Recognition of a RelE/ParE family toxin by a nanobody

A protein surface that mixes hydrocarbon, charge and exposed backbone poses a chemical problem: a partner must fit its nonpolar parts while compensating the polar groups it takes out of water. This site on a bacterial RelE/ParE family toxin, from a type II toxin-antitoxin system, spreads such a mixture across strands and neighbouring helices.

Target sequence: MSYQVLVGHEAEKTIVKLDRTTAGRIRDQIRKIAANPFDPRISNQLKMTPEKRYSRVGDWRIVYEVNEIQKVIDVSAVQHRSRVYKELKK

Starting nanobody: EVQLVESGGGLVQPGRSLTLSCAASGSTLAGYPVGWYRQAPGKQRELVAAIMRVYIQYADSVKGRFTISRDNAKNSIYLQMNSLRPEDTALYYCARFERGRPKKIYWGQGTQVTVSS

Numbering is sequential along each chain. Initially, the nanobody's CDR2 meets the target's helices and the strand from Q4 to V7, which CDR1, CDR3 and the framework also touch. Each mutant is made from, and compared with, the best design so far, called the working design. Structures and effects are computed rather than measured, with each outcome drawn from a comparison of modelled interfaces.

(1) Q57L, in CDR2, is predicted to bind far worse. The glutamine hydrogen-bonds to the backbone of target Y3 and V5 and rests against V5. Leucine has no polar side-chain atoms, which may contribute, but the mutant cannot be placed reliably on the target, so lost bonds and unsuitable shape cannot be told apart.

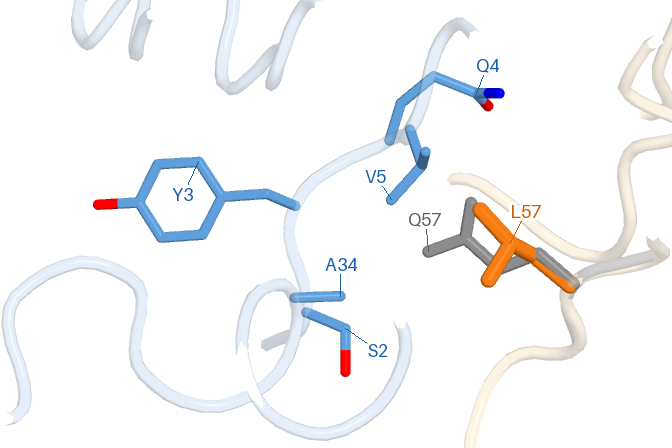
Q57L laid onto the earlier design's pose near target Y3, Q4 and V5, with the old side chain gray, the new one orange and target residues blue. Each close-up shows one of several predicted models, with close polar atoms joined by dashes; a bond that most other predictions lack is treated as absent in the text.

(2) G100Y, in CDR3, is predicted to impair binding severely. The glycine has no persistent target contact, and the mutant's position is uncertain, so contacts offer no explanation. The loop may need glycine's backbone freedom or lack room for a ring.

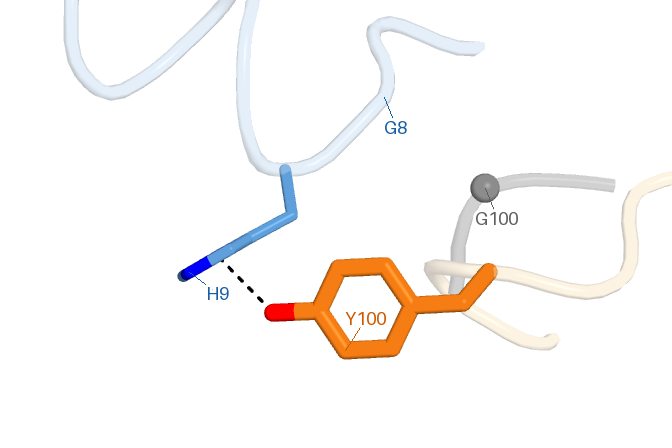
G100Y beside target G8 and H9.

(3) With F97S, also in CDR3, predicted binding is greatly reduced. The phenylalanine lies against target Q4 and L6, whereas the serine mutant yields no dependable complex. A small hydroxyl side chain probably cannot replace the ring's broad cover over this strand.

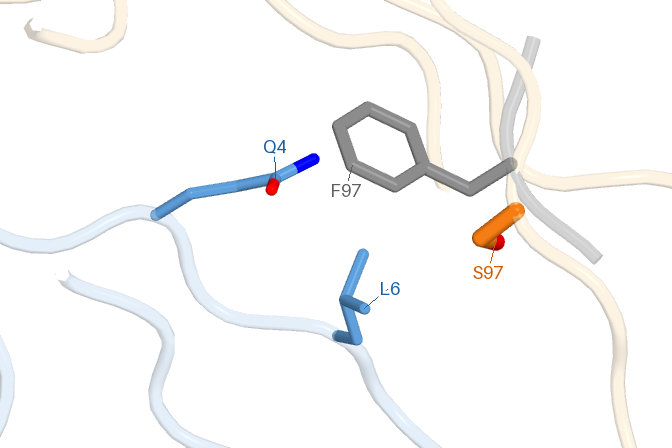
F97S with target Q4 and L6.

(4) Y55I, in CDR2, is predicted to bind far better and becomes the working design. Isoleucine keeps tyrosine's contacts with target helix residues R27, I30 and R31 but releases V5. Elsewhere, binder I56 and K103 gain backbone hydrogen bonds to target R31 and Q70, respectively, and binder R101 pairs with target E65. Binder M52 loses touch with target L6, as does binder R53 with target V16. The more compact side chain may let both loops settle more favorably.

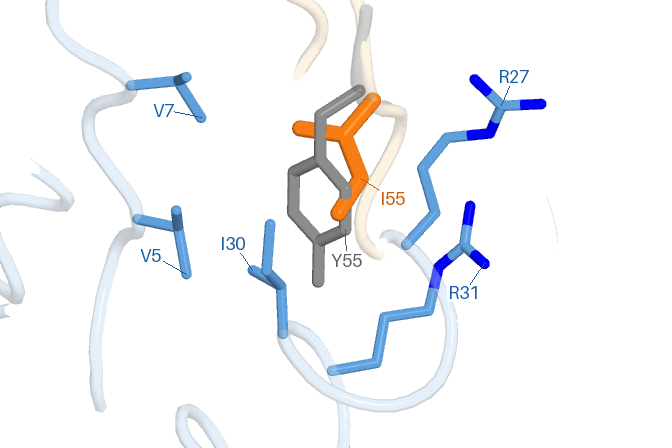
Y55I among target V5, R27, I30 and R31.

(5) I55A, at the same position, is expected to reduce affinity sharply. Isoleucine's contacts with target R27, I30 and R31 give way to an ill-defined binding mode. Taken with tyrosine, this suggests a space suited to a medium-sized aliphatic group, which a methyl cannot fill.

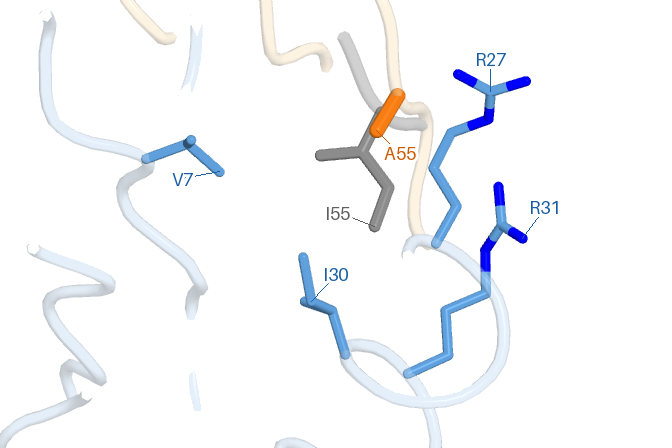
I55A laid onto the earlier design's pose near target R27, I30 and R31.

(6) M52A, in CDR2, leaves predicted binding essentially unchanged. Methionine touches target V5, while alanine has no lasting contact, and binder I55 also parts from target R27. These contacts appear dispensable here, but the working design keeps methionine.

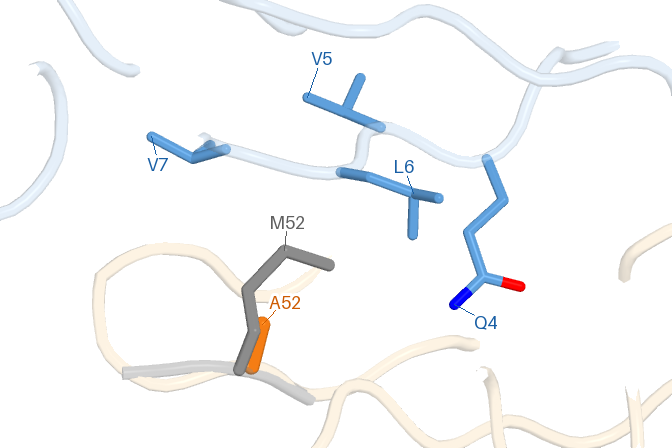
M52A along target Q4, V5, L6 and V7.

(7) V34L, in CDR1, is predicted to improve binding and is carried forward. Valine makes no stable target contact; leucine forms a backbone hydrogen bond to target Q4, and binder M52 regains contact with target L6. Since the new bond uses the main chain, the larger side chain probably acts indirectly by adjusting the local backbone.

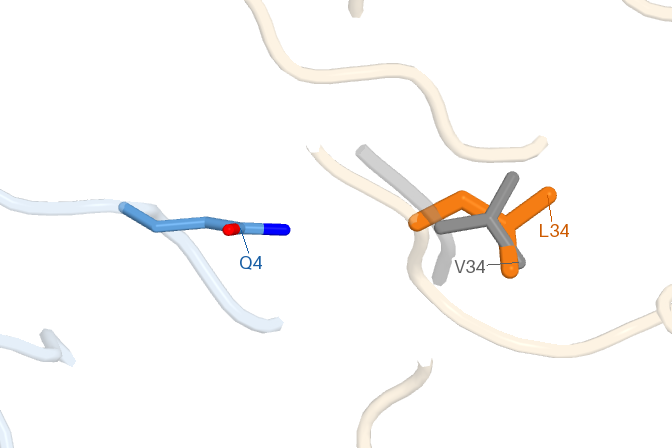
V34L near target Q4.

(8) Q57I, in CDR2, is predicted to bind about as well as the working design and is not retained. Isoleucine still touches target V5 but gives up glutamine's bonds to the Y3 and V5 backbone. Target Q4 loses its contacts with this position and with binder L34, Y37 and A50, while framework E46 and L47 gain contacts with target M1 and S2, perhaps in compensation. Glutamine's bonds thus seem replaceable, and the contrast with leucine may reflect side-chain shape or the intervening mutations.

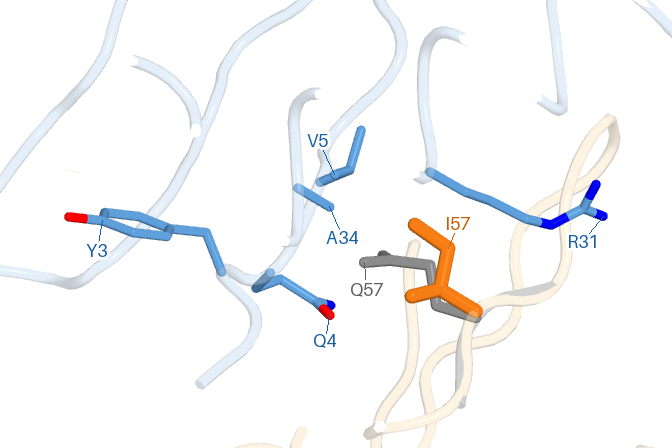
Q57I with target Y3, Q4 and V5.

(9) K103I, in CDR3, is expected to enhance affinity and joins the working design. The backbone hydrogen bond to target Q70 persists, and isoleucine also nestles against target L6, N67 and V72. Binder R99 switches its salt bridge from target E12 to D74 and gains contacts with target L6 and G8, while binder L34 and A50 lose theirs with target Q4. The benefit could come from the new packing, this rearrangement or the removal of lysine's charge.

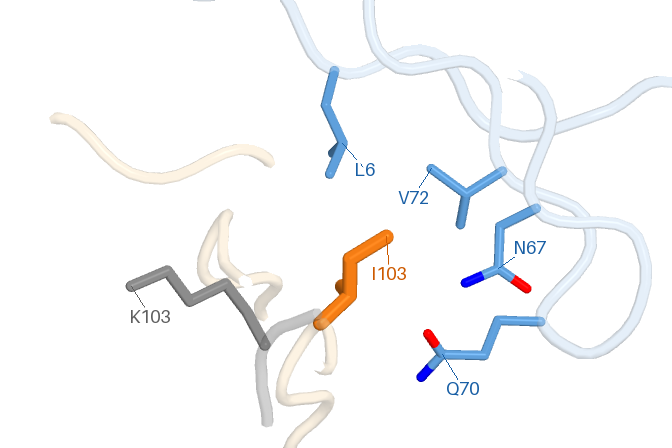
K103I among target L6, N67, Q70 and V72.

(10) G35N, in CDR1, is predicted to diminish binding greatly. Glycine only grazes target Q4; asparagine hydrogen-bonds to it, but the bond from framework Y37 to Q4 disappears. The added side chain may crowd this spot, costing more than its new bond returns.

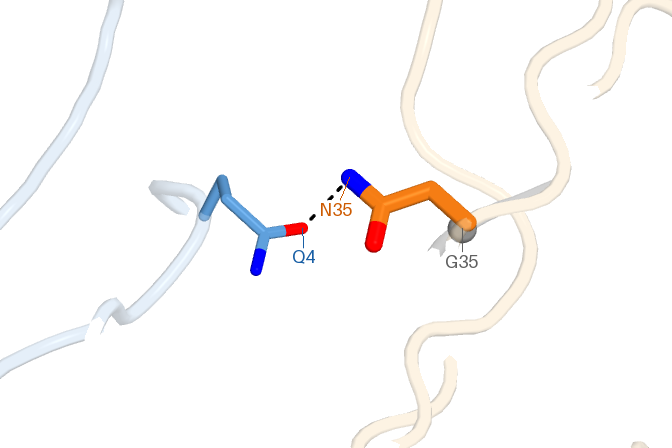
G35N beside target Q4.

(11) With R53K, in CDR2, predicted binding is about the same, and arginine stays. Both side chains lie against target E12. Either long, positively charged residue appears to serve, with no evident need for the guanidinium group.

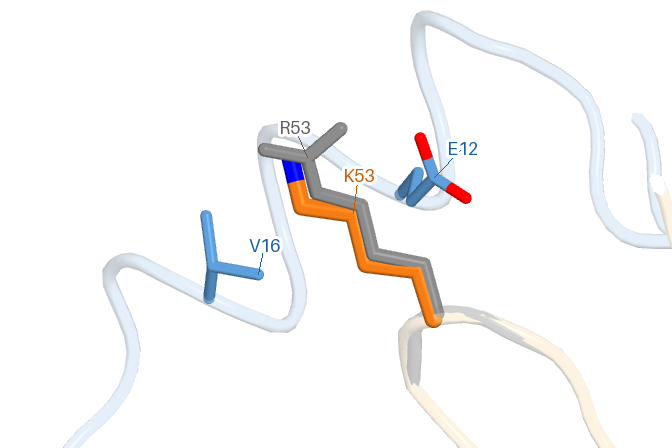
R53K near target E12 and V16.

(12) V54M, in CDR2, is predicted to bind worse. Valine fits against target V7, E12 and I15 and makes a backbone hydrogen bond to target R27. Methionine keeps only the E12 and I15 contacts, and binder I55 loses target R31. A longer, unbranched chain probably disturbs the seating of this loop against the helices.

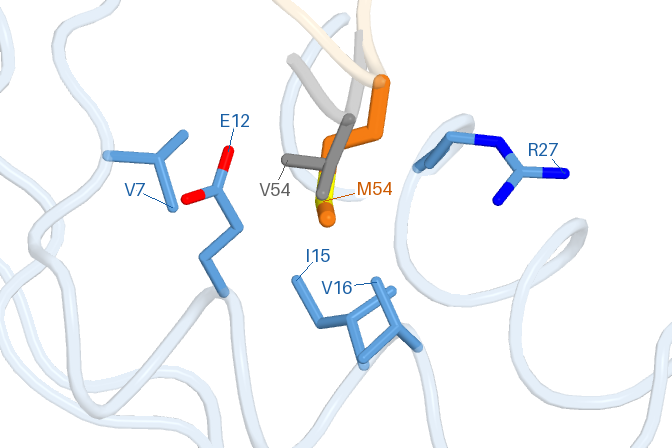
V54M among target V7, E12, I15 and R27.

(13) R101F, in CDR3, is predicted to impair binding. Arginine forms a salt bridge with target E65, whereas phenylalanine finds no consistent partner. The likely cost is the lost charge pair, which a neutral ring cannot supply.

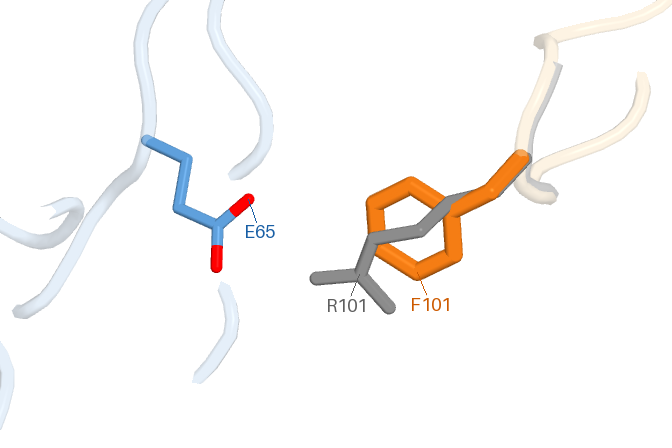
R101F with target E65.

(14) R99Y, in CDR3, is expected to reduce affinity. Arginine lies along target L6 and G8 and forms a salt bridge with target D74. Tyrosine keeps the L6 contact and hydrogen-bonds to D74 and the target backbone at V7 and G8, while binder A50 regains contact with target Q4. These neutral interactions apparently do not make up for the ionic one.

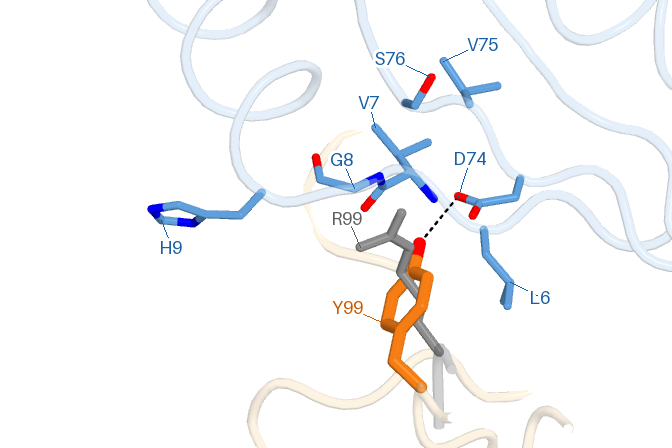
R99Y beside target L6, V7, G8 and D74.

(15) For F97H, in CDR3, predicted binding is reduced. Both rings touch target Q4 and L6, so the contacts alone do not explain the difference. Histidine is smaller and more polar and may suit the target leucine less well, consistent with the larger predicted loss for serine.

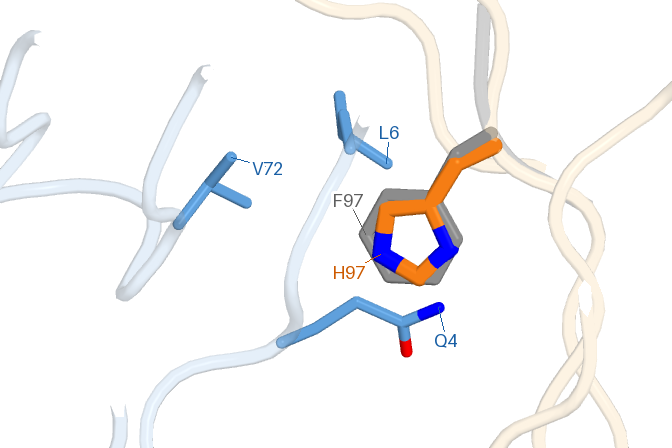
F97H near target Q4, L6 and V72.

(16) I103S, in CDR3, leaves predicted binding roughly unchanged, so isoleucine remains. Serine preserves the backbone bond to target Q70 but loses the packing against target L6, N67 and V72, and binder R101 comes close to the like-charged target K52. This tolerance suggests that the benefit of K103I owes more to removing lysine than to adding nonpolar contact.

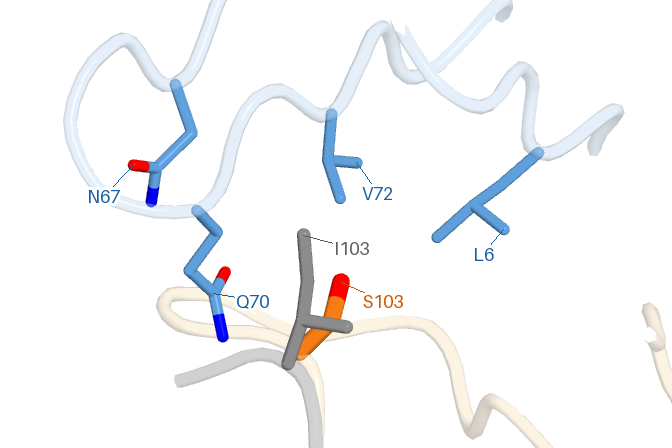
I103S among target L6, N67, Q70 and V72.

The best design overall carries V34L, Y55I and K103I. Its interface is modelled with confidence, and it is predicted to bind far better than the starting nanobody.

Final sequence: EVQLVESGGGLVQPGRSLTLSCAASGSTLAGYPLGWYRQAPGKQRELVAAIMRVIIQYADSVKGRFTISRDNAKNSIYLQMNSLRPEDTALYYCARFERGRPIKIYWGQGTQVTVSS

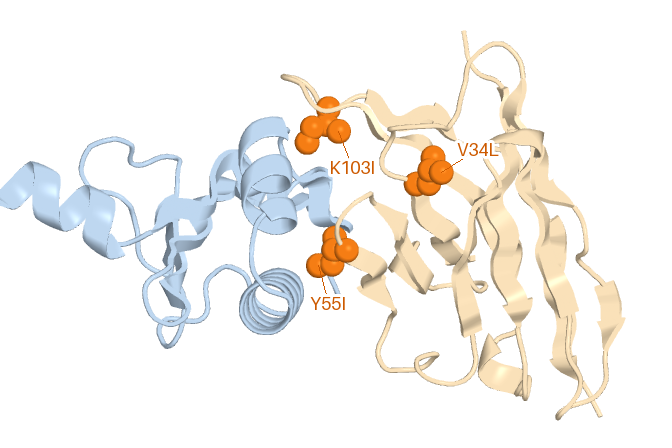
The whole final complex, with the target pale blue, the binder pale orange and the side chains that differ from the start shown as orange spheres.

Against the target's helices, the predictions favor compact, branched nonpolar side chains: binder V54 over methionine, and I55 over tyrosine or alanine. Over target Q4 and L6 they favor the nonpolar ring of binder F97, with binder L34 probably helping indirectly. The target's acidic D74 and E65 are best matched by binder R99 and R101. Hydrogen bonds involving backbone atoms at target Y3 and V5 and at binder positions 54, 56 and 103 accompany this arrangement.

Binder positions 52 and 53 tolerate the changes tried, and 103 accepts isoleucine or serine in place of lysine. Position 57 accepts glutamine or isoleucine, although leucine fares badly in the starting design. The predictions argue against replacing the binder's glycines at 35 and 100 with larger residues, making 97 polar, or exchanging the salt-bridging arginines for aromatic rings.